Student: A phenylalanine sits on a helix beside the strands of this site. The target is a bacterial polymerase/histidinol phosphatase N-terminal domain-containing protein: MSLLEIQTLENGAKFYRADLHIHSYGTYASYDVTDTLMTPEKIIDEAIKENISIISITDHNEIGNIQAALNYAVNKNILVIPGVELSTSQGHFLMYFESYENIRSFIGELNISVDK

The starting minibinder is: RRPLRVLDAIVQPADGGPMQPVRIYFYDDDDGDIEAVPIPADVDPDDADDDDGVLFRVRLRRR

Predicted complex (target, then binder):
């Protein structure tokens, strides 16, 4: 459902519960998360249990858990938005992308020197 | 200077502030630059912030 489709609803809103600022555990995830249970699969299972329909894992400068989250969410009643928390000299920014390919392209350009 | 690639994203400051659509420009430099520019919904045509329209800029490390 797009934002435009939501805005055209005439009577009482249909609410979707969302958590768009989640840090996860992992080697290429949020380094400050020590809870080993914060895996992408567990995060998704807990979100579903709590009736959360939309999540984004926004790890610090890393996207290592994004593909696993997207794969685990297939055929489940939850939307996973590819995301990252980017640290810049102008501050920290939560960023949300339309697809894994887009966020991988963005992060890949940031990490050219590391990934090559 | 021409960007090699453009991506759109939604961006929000992590310490608070509104979500906004942003266009991300990738430039072909030896150092490389990424510039994130808000997509304005309503912009004064004579505004003084055309160079200040960049939300953030990232200079890529070269190896």
């Amino acid at each position: 459902m797009s934002l435009l489709e939501i805005q055209t609803l005439e009577n009482g809103a249909k609410f979707y519960r969302a958590d768009l600022h989640i840090h996860s555990y992992g080697t290429y995830a949020s380094y400050d998360v020590t809870d080993t249970l914060m895996t992408p699969e567990k995060i998704i299972d807990e979100a579903i249990k709590e009736n959360i329909s939309i999540i984004s894992i926004t790890d610090h400068n890393e996207i290592g858990n994004i593909q696993a989250a997207l794969n685990y969410a297939v055929n489940k009643n939850i939307l996973v938005i590819p995301g990252v928390e980017l640290s810049t000299s102008q501050g920290h920014f939560l960023m949300y992308f339309e697809s894994y390919e887009n966020i991988r392209s963005f992060i890949g350009e940031l990490n050219i020197s590391v990934d090559k | 200077r021409r960007p090699l690639r453009v991506l759109d994203a939604i961006v929000q400051p992590a310490d608070g502030g509104p979500m906004q659509p942003v266009r991300i420009y990738f430039y072909d430099d030896d150092d490389g630059d990424i510039e994130a520019v808000p997509i304005p919904a309503d912009v004064d045509p004579d505004d003084a912030d055309d160079d200040d329209g960049v939300l953030f800029r990232v200079r890529l490390r070269r190896r």

Tutor: All structures and binding changes here are computed, with no measurement to confirm them. Replacements are always in the binder, and residues numbered above 63 are the target's.

Student: The first mutant has valine in place of Pro38 and threonine in place of Arg63, neither of which touches the target steadily. What does that do to binding?

Tutor: It enhances predicted binding, and this mutant becomes the reference. Val38 grazes Met95, while Thr63 hydrogen-bonds to the backbone of Leu110, possibly anchoring the binder's tail.

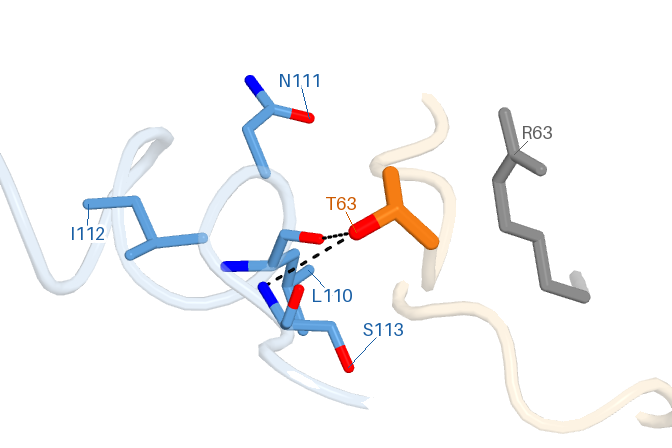
Threonine (orange) in place of Arg63 (gray, from the old binder overlaid on the new pose), with target Leu110 to Ser113 in blue. Each close-up shows one of several predicted models, with close polar atoms joined by dashes; a bond that most other predictions lack is treated as absent in the text.

Student: Is affinity lost with methionine in place of Leu7 and glutamate in place of Gln12? In the first strand, Leu7 touches Asn102 and Phe106, and Gln12 pairs with Leu94's backbone.

Tutor: No, predicted affinity is preserved, and the reference stays. Met7 also reaches Phe97, and Glu12 keeps the pairing, so both seem adequate substitutes.

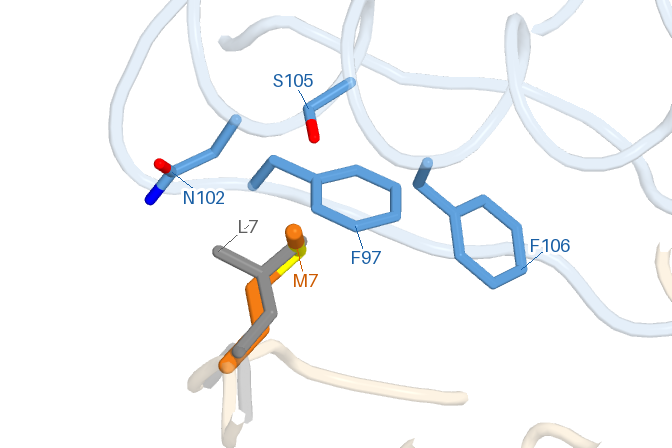
Methionine in place of Leu7, with target Phe97, Asn102 and Phe106.

Student: Is aspartate in place of Gly17, with arginine in place of Thr63, neutral? Gly17 has no lasting contact, and Thr63 bonds to Leu110.

Tutor: Yes, neutral as modelled. Asp17 stays free, while Arg63 rests against Glu109 and Leu110 and bonds to Asn111. So threonine alone may not explain the earlier gain.

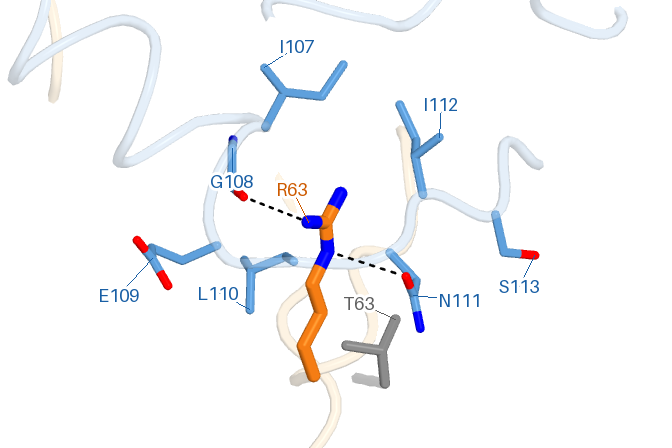
Arginine in place of Thr63, with target Glu109, Leu110 and Asn111.

Student: Binder Phe26 and Val58 both touch Phe106. True or false: tryptophan in place of Phe26 and isoleucine in place of Val58 change little.

Tutor: False; predicted binding deteriorates. Trp26 adds Glu109, and Ile58 adds Leu86 and Leu110, but binder Ile34 loses Leu110. The extra bulk may crowd this patch.

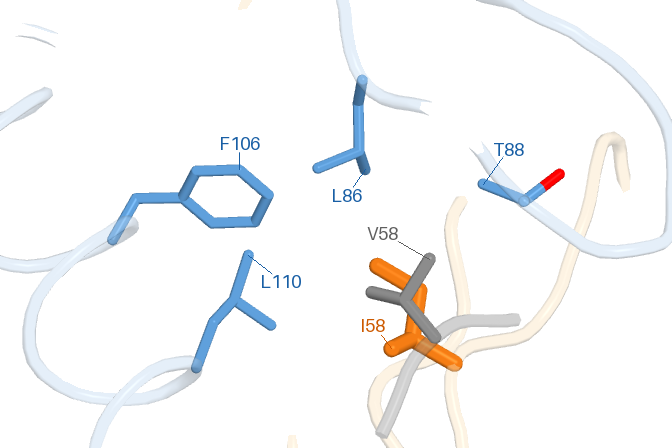
Isoleucine in place of Val58, with target Leu86, Phe106 and Leu110.

Student: Weaker or stronger: methionine in place of Phe26, which meets Phe106, and threonine in place of Val38, which brushes Met95?

Tutor: Stronger, by prediction, and both carry into the new reference. Each keeps its partner, while binder Leu7 shifts from Asn102 to Ser105. Flexible methionine may fit Phe106 better, but the contacts don't settle it.

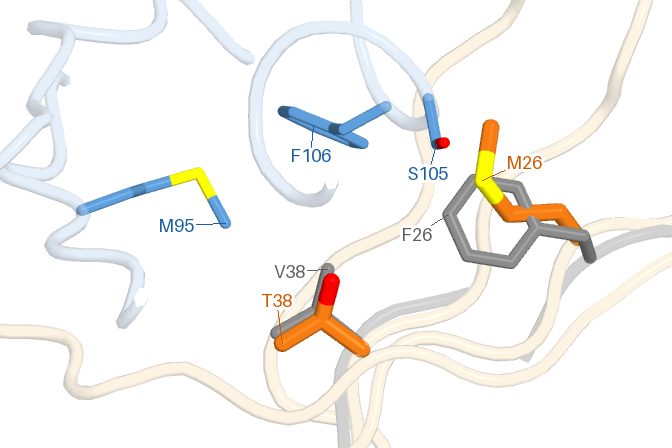
Methionine in place of Phe26 and threonine in place of Val38, with target Met95, Ser105 and Phe106.

Student: Should I prioritize glutamine in place of Leu7 with valine in place of Leu60? Leu7 touches Ser105 and Phe106; Leu60 touches Phe106, Leu110 and Ile112.

Tutor: No, predicted binding falls sharply. Gln7 bonds to Asn102's backbone, and Val60 retains only Leu110. Both leave Phe106, and a hydrogen bond probably cannot repay the lost hydrophobic packing.

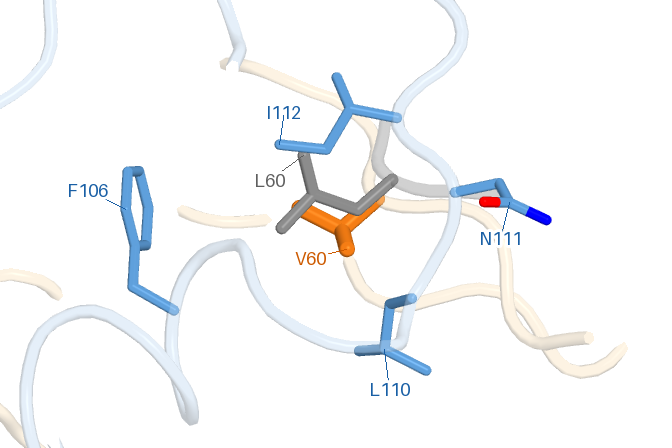
Valine in place of Leu60, with target Phe106, Leu110 and Ile112.

Student: Explain what tyrosine in place of both Leu7 and Ile10 does. Leu7 lies against Ser105 and Phe106; Ile10 touches Tyr96 and pairs with its backbone.

Tutor: It impairs computed binding. Tyr10 keeps those contacts and Tyr7 adds hydrogen bonds to Ser105, Phe106 and Glu109, but binder Leu60 loses Phe106. A large ring may disturb its neighbours.

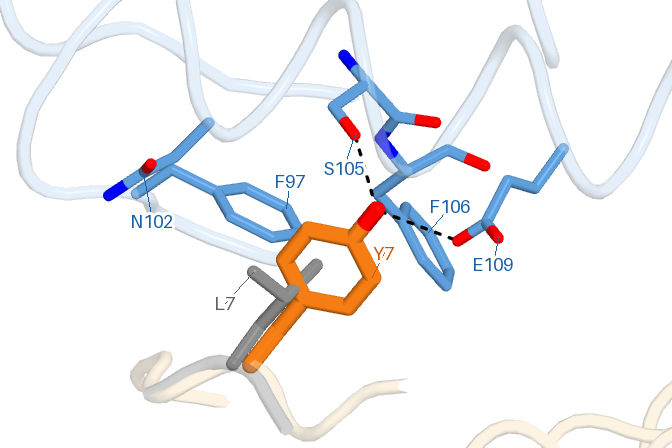
Tyrosine in place of Leu7, with target Ser105, Phe106 and Glu109.

Student: Does affinity drop with glutamine in place of Ala14 and valine in place of Arg61? Ala14, in a loop, meets Glu85, His92 and Leu94; Arg61 pairs with Asn111.

Tutor: No, it is expected to hold. Gln14 trades Glu85 and Leu94 for target His21, and Val61 touches Ser113. The backbone bonds to His92 and Asn111 survive, which may be enough.

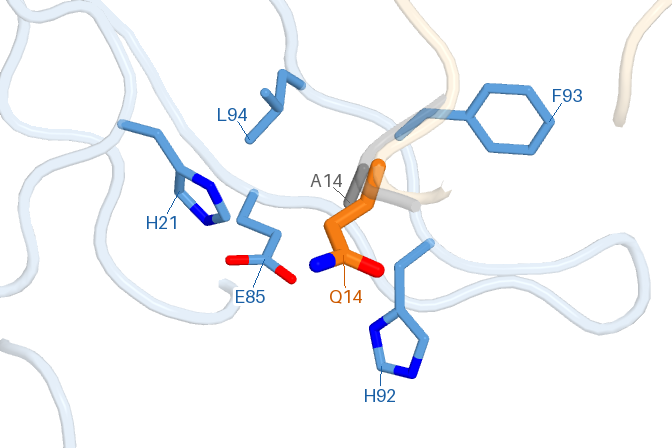
Glutamine in place of Ala14, with target His21, Glu85 and His92.

Student: Is alanine in place of Ile10, with glutamate in place of Gln12, neutral? The originals pair with Tyr96 and Leu94.

Tutor: No, it's predicted to be detrimental, although both pairings persist. Glu12 is tolerated in an earlier mutant, so I suspect alanine, which still touches Tyr96 but offers less surface.

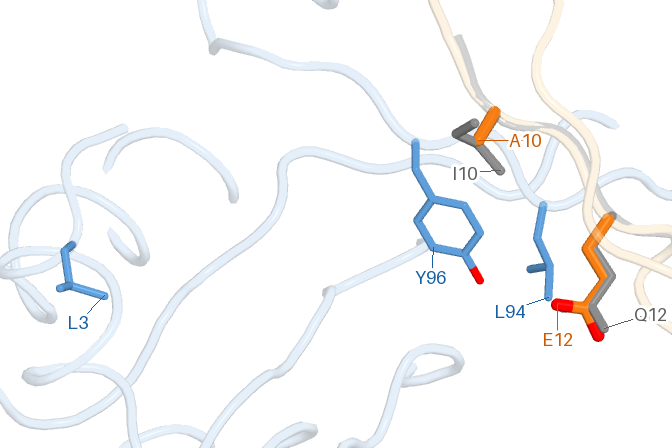
Alanine in place of Ile10 and glutamate in place of Gln12, with target Leu94 and Tyr96.

Student: Ala9 touches Phe97, and Arg61 pairs with Asn111. True or false: leucine in place of each matters little.

Tutor: False; modelled binding worsens. Leu9 adds Met95 and Leu61 adds Ser113, but binder Ile24 loses Met95. Position 9 may lack room for leucine.

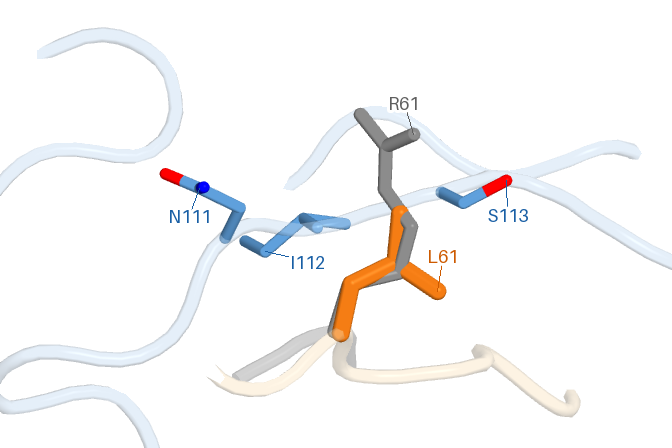
Leucine in place of Arg61, with target Asn111 and Ser113.

Student: Weaker or stronger: alanine in place of Pro13 and threonine in place of Ile24? Pro13 skims His92 and Phe93; Ile24, in the second strand, meets Met95, Phe97 and Phe106.

Tutor: Neither, by prediction. Thr24 keeps only Phe106, while Ala13 settles against Phe93, perhaps compensating.

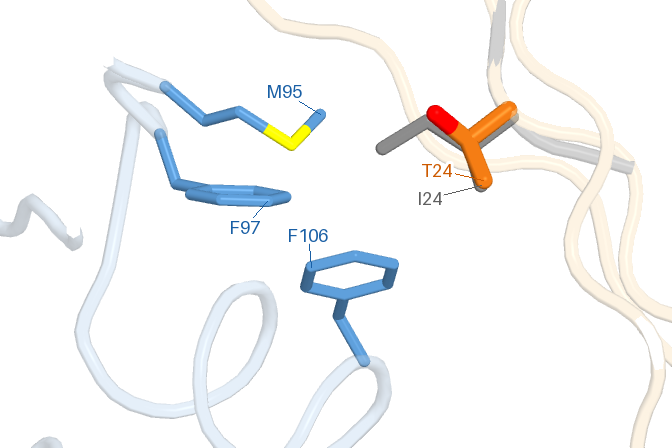
Threonine in place of Ile24, with target Met95, Phe97 and Phe106.

Student: Should I prioritize alanine in place of that same Ile24, with isoleucine in place of Arg62, which touches Leu110?

Tutor: No, computed binding falls. Ile62 moves to Ile112, Ala24 keeps only Phe106, and binder Leu60 loses that ring. Alanine may support the cluster less well than branched isoleucine or threonine.

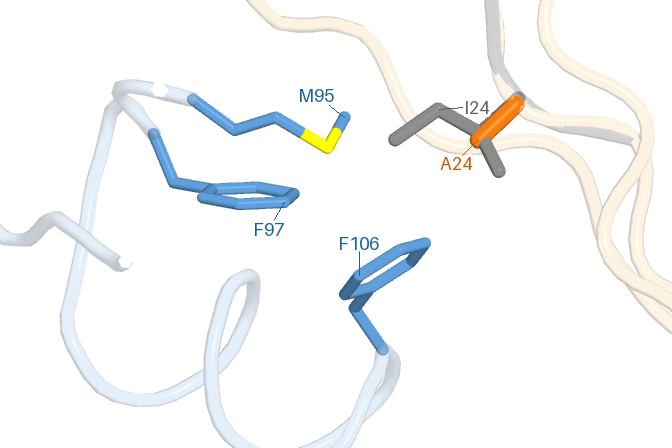
Alanine in place of Ile24, with target Met95, Phe97 and Phe106.

Student: What do isoleucine in place of Gln12 and tyrosine in place of Pro13 do? Gln12 pairs with Leu94, and Pro13 lightly touches His92 and Phe93.

Tutor: They impair predicted binding. Ile12 gains packing with Leu94 and Tyr13 with Phe93, while binder Ala14 loses Glu85. These contacts offer no clear explanation.

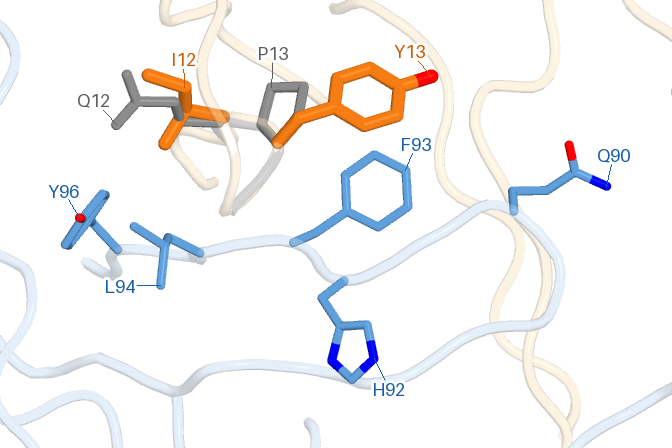
Isoleucine in place of Gln12 and tyrosine in place of Pro13, with target Phe93 and Leu94.

Student: Is affinity lost with proline in place of Met19 and glutamate in place of Met26? The methionines touch Tyr96 and Phe106, respectively.

Tutor: Yes, a loss is predicted. Pro19 leaves Tyr96, and Glu26 only grazes Ser105 and Phe106. A carboxylate probably suits that hydrophobic ring poorly.

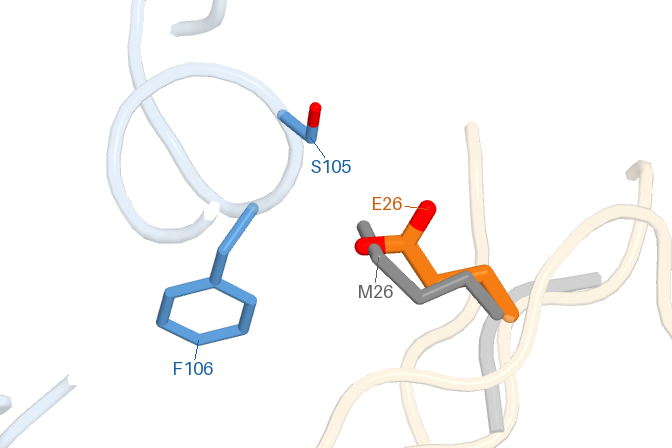
Glutamate in place of Met26, with target Ser105 and Phe106.

Student: Is alanine in place of Met19, with glutamate in place of Arg61, neutral? Their current partners are Tyr96 and Asn111.

Tutor: Yes, neutral as computed. Glu61 keeps the backbone pairing and bonds to Ser113. Ala19 also leaves Tyr96, suggesting that this contact is dispensable and that the previous loss comes from Glu26 or proline's rigidity.

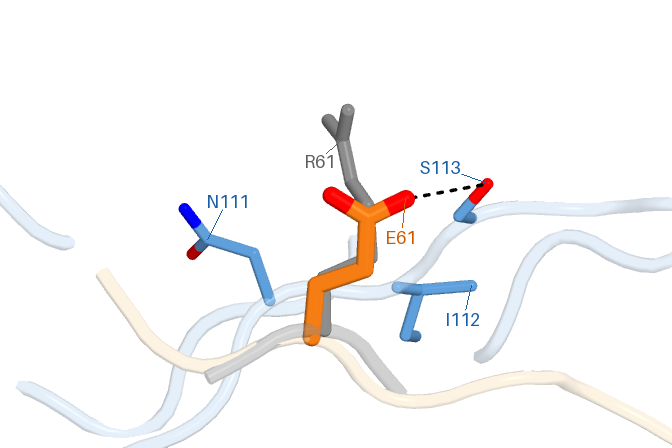
Glutamate in place of Arg61, with target Asn111 and Ser113.

Student: True or false: valine in place of Ile10 and tryptophan in place of Phe56 change little. Ile10 lies on Tyr96; Phe56, in the fourth strand, sits among Leu86, Thr88, Gln90, Phe93 and Met95.

Tutor: False; predicted binding deteriorates greatly. Val10 keeps Tyr96, but Trp56 retains only Phe93 and Met95. Its larger ring probably cannot fit where phenylalanine does.

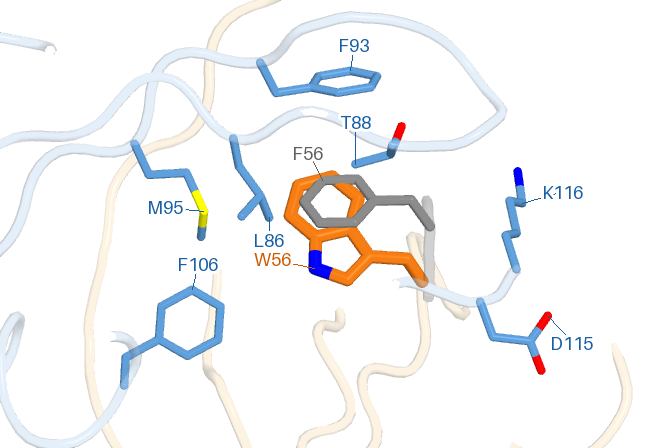
Tryptophan in place of Phe56, with target Leu86, Thr88, Phe93 and Met95.

Student: Weaker or stronger: glutamate in place of Leu55 and serine in place of Arg59? Leu55 brushes Gln90, and Arg59 pairs with Ser113.

Tutor: Much weaker, as modelled. Ser59 keeps the pairing and Glu55's backbone bonds to Gln90, yet binder Phe56 loses Gln90 and Leu60 loses Phe106. The fourth strand may sit less snugly.

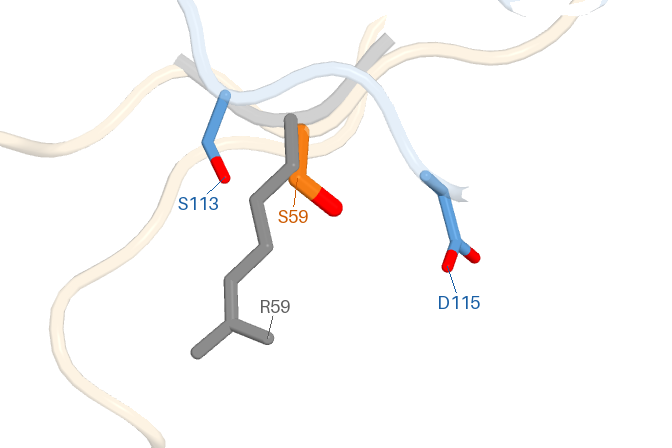
Serine in place of Arg59, with target Ser113 and Asp115.

Student: Which design is best overall?

Tutor: The reference with methionine in place of Phe26 and threonine in place of both Pro38 and Arg63. It is predicted to bind far better than the start, with a confidently modelled interface: RRPLRVLDAIVQPADGGPMQPVRIYMYDDDDGDIEAVTIPADVDPDDADDDDGVLFRVRLRRT

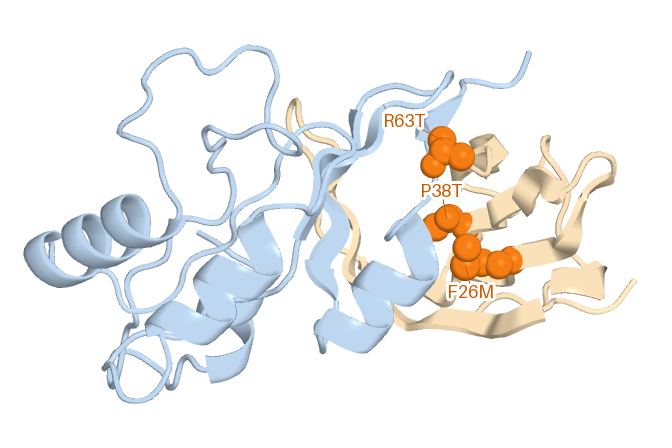
The final complex, with the target pale blue, the binder pale orange and side chains that differ from the start as orange spheres.

Student: What does this target want from a binder?

Tutor: The predictions favor backbone pairing along two edges: binder positions 10, 12 and 14 with target Tyr96, Leu94 and His92, and positions 59 and 61 with Ser113 and Asn111. Between them, they favor phenylalanine at 56 and medium-sized hydrophobic side chains around Phe106: leucine or methionine at 7, isoleucine at 24 (threonine seems tolerated), methionine at 26 and leucine at 60. Alanine at 9 and isoleucine at 10 look worth keeping, while 17, 19 and 61 appear more forgiving.

Because the replacements come in pairs, individual blame is an inference. Still, the predictions disfavor larger rings at 7, 26 and 56, glutamine or glutamate facing Phe106, a shorter side chain at 60, and glutamate at 55 combined with serine at 59.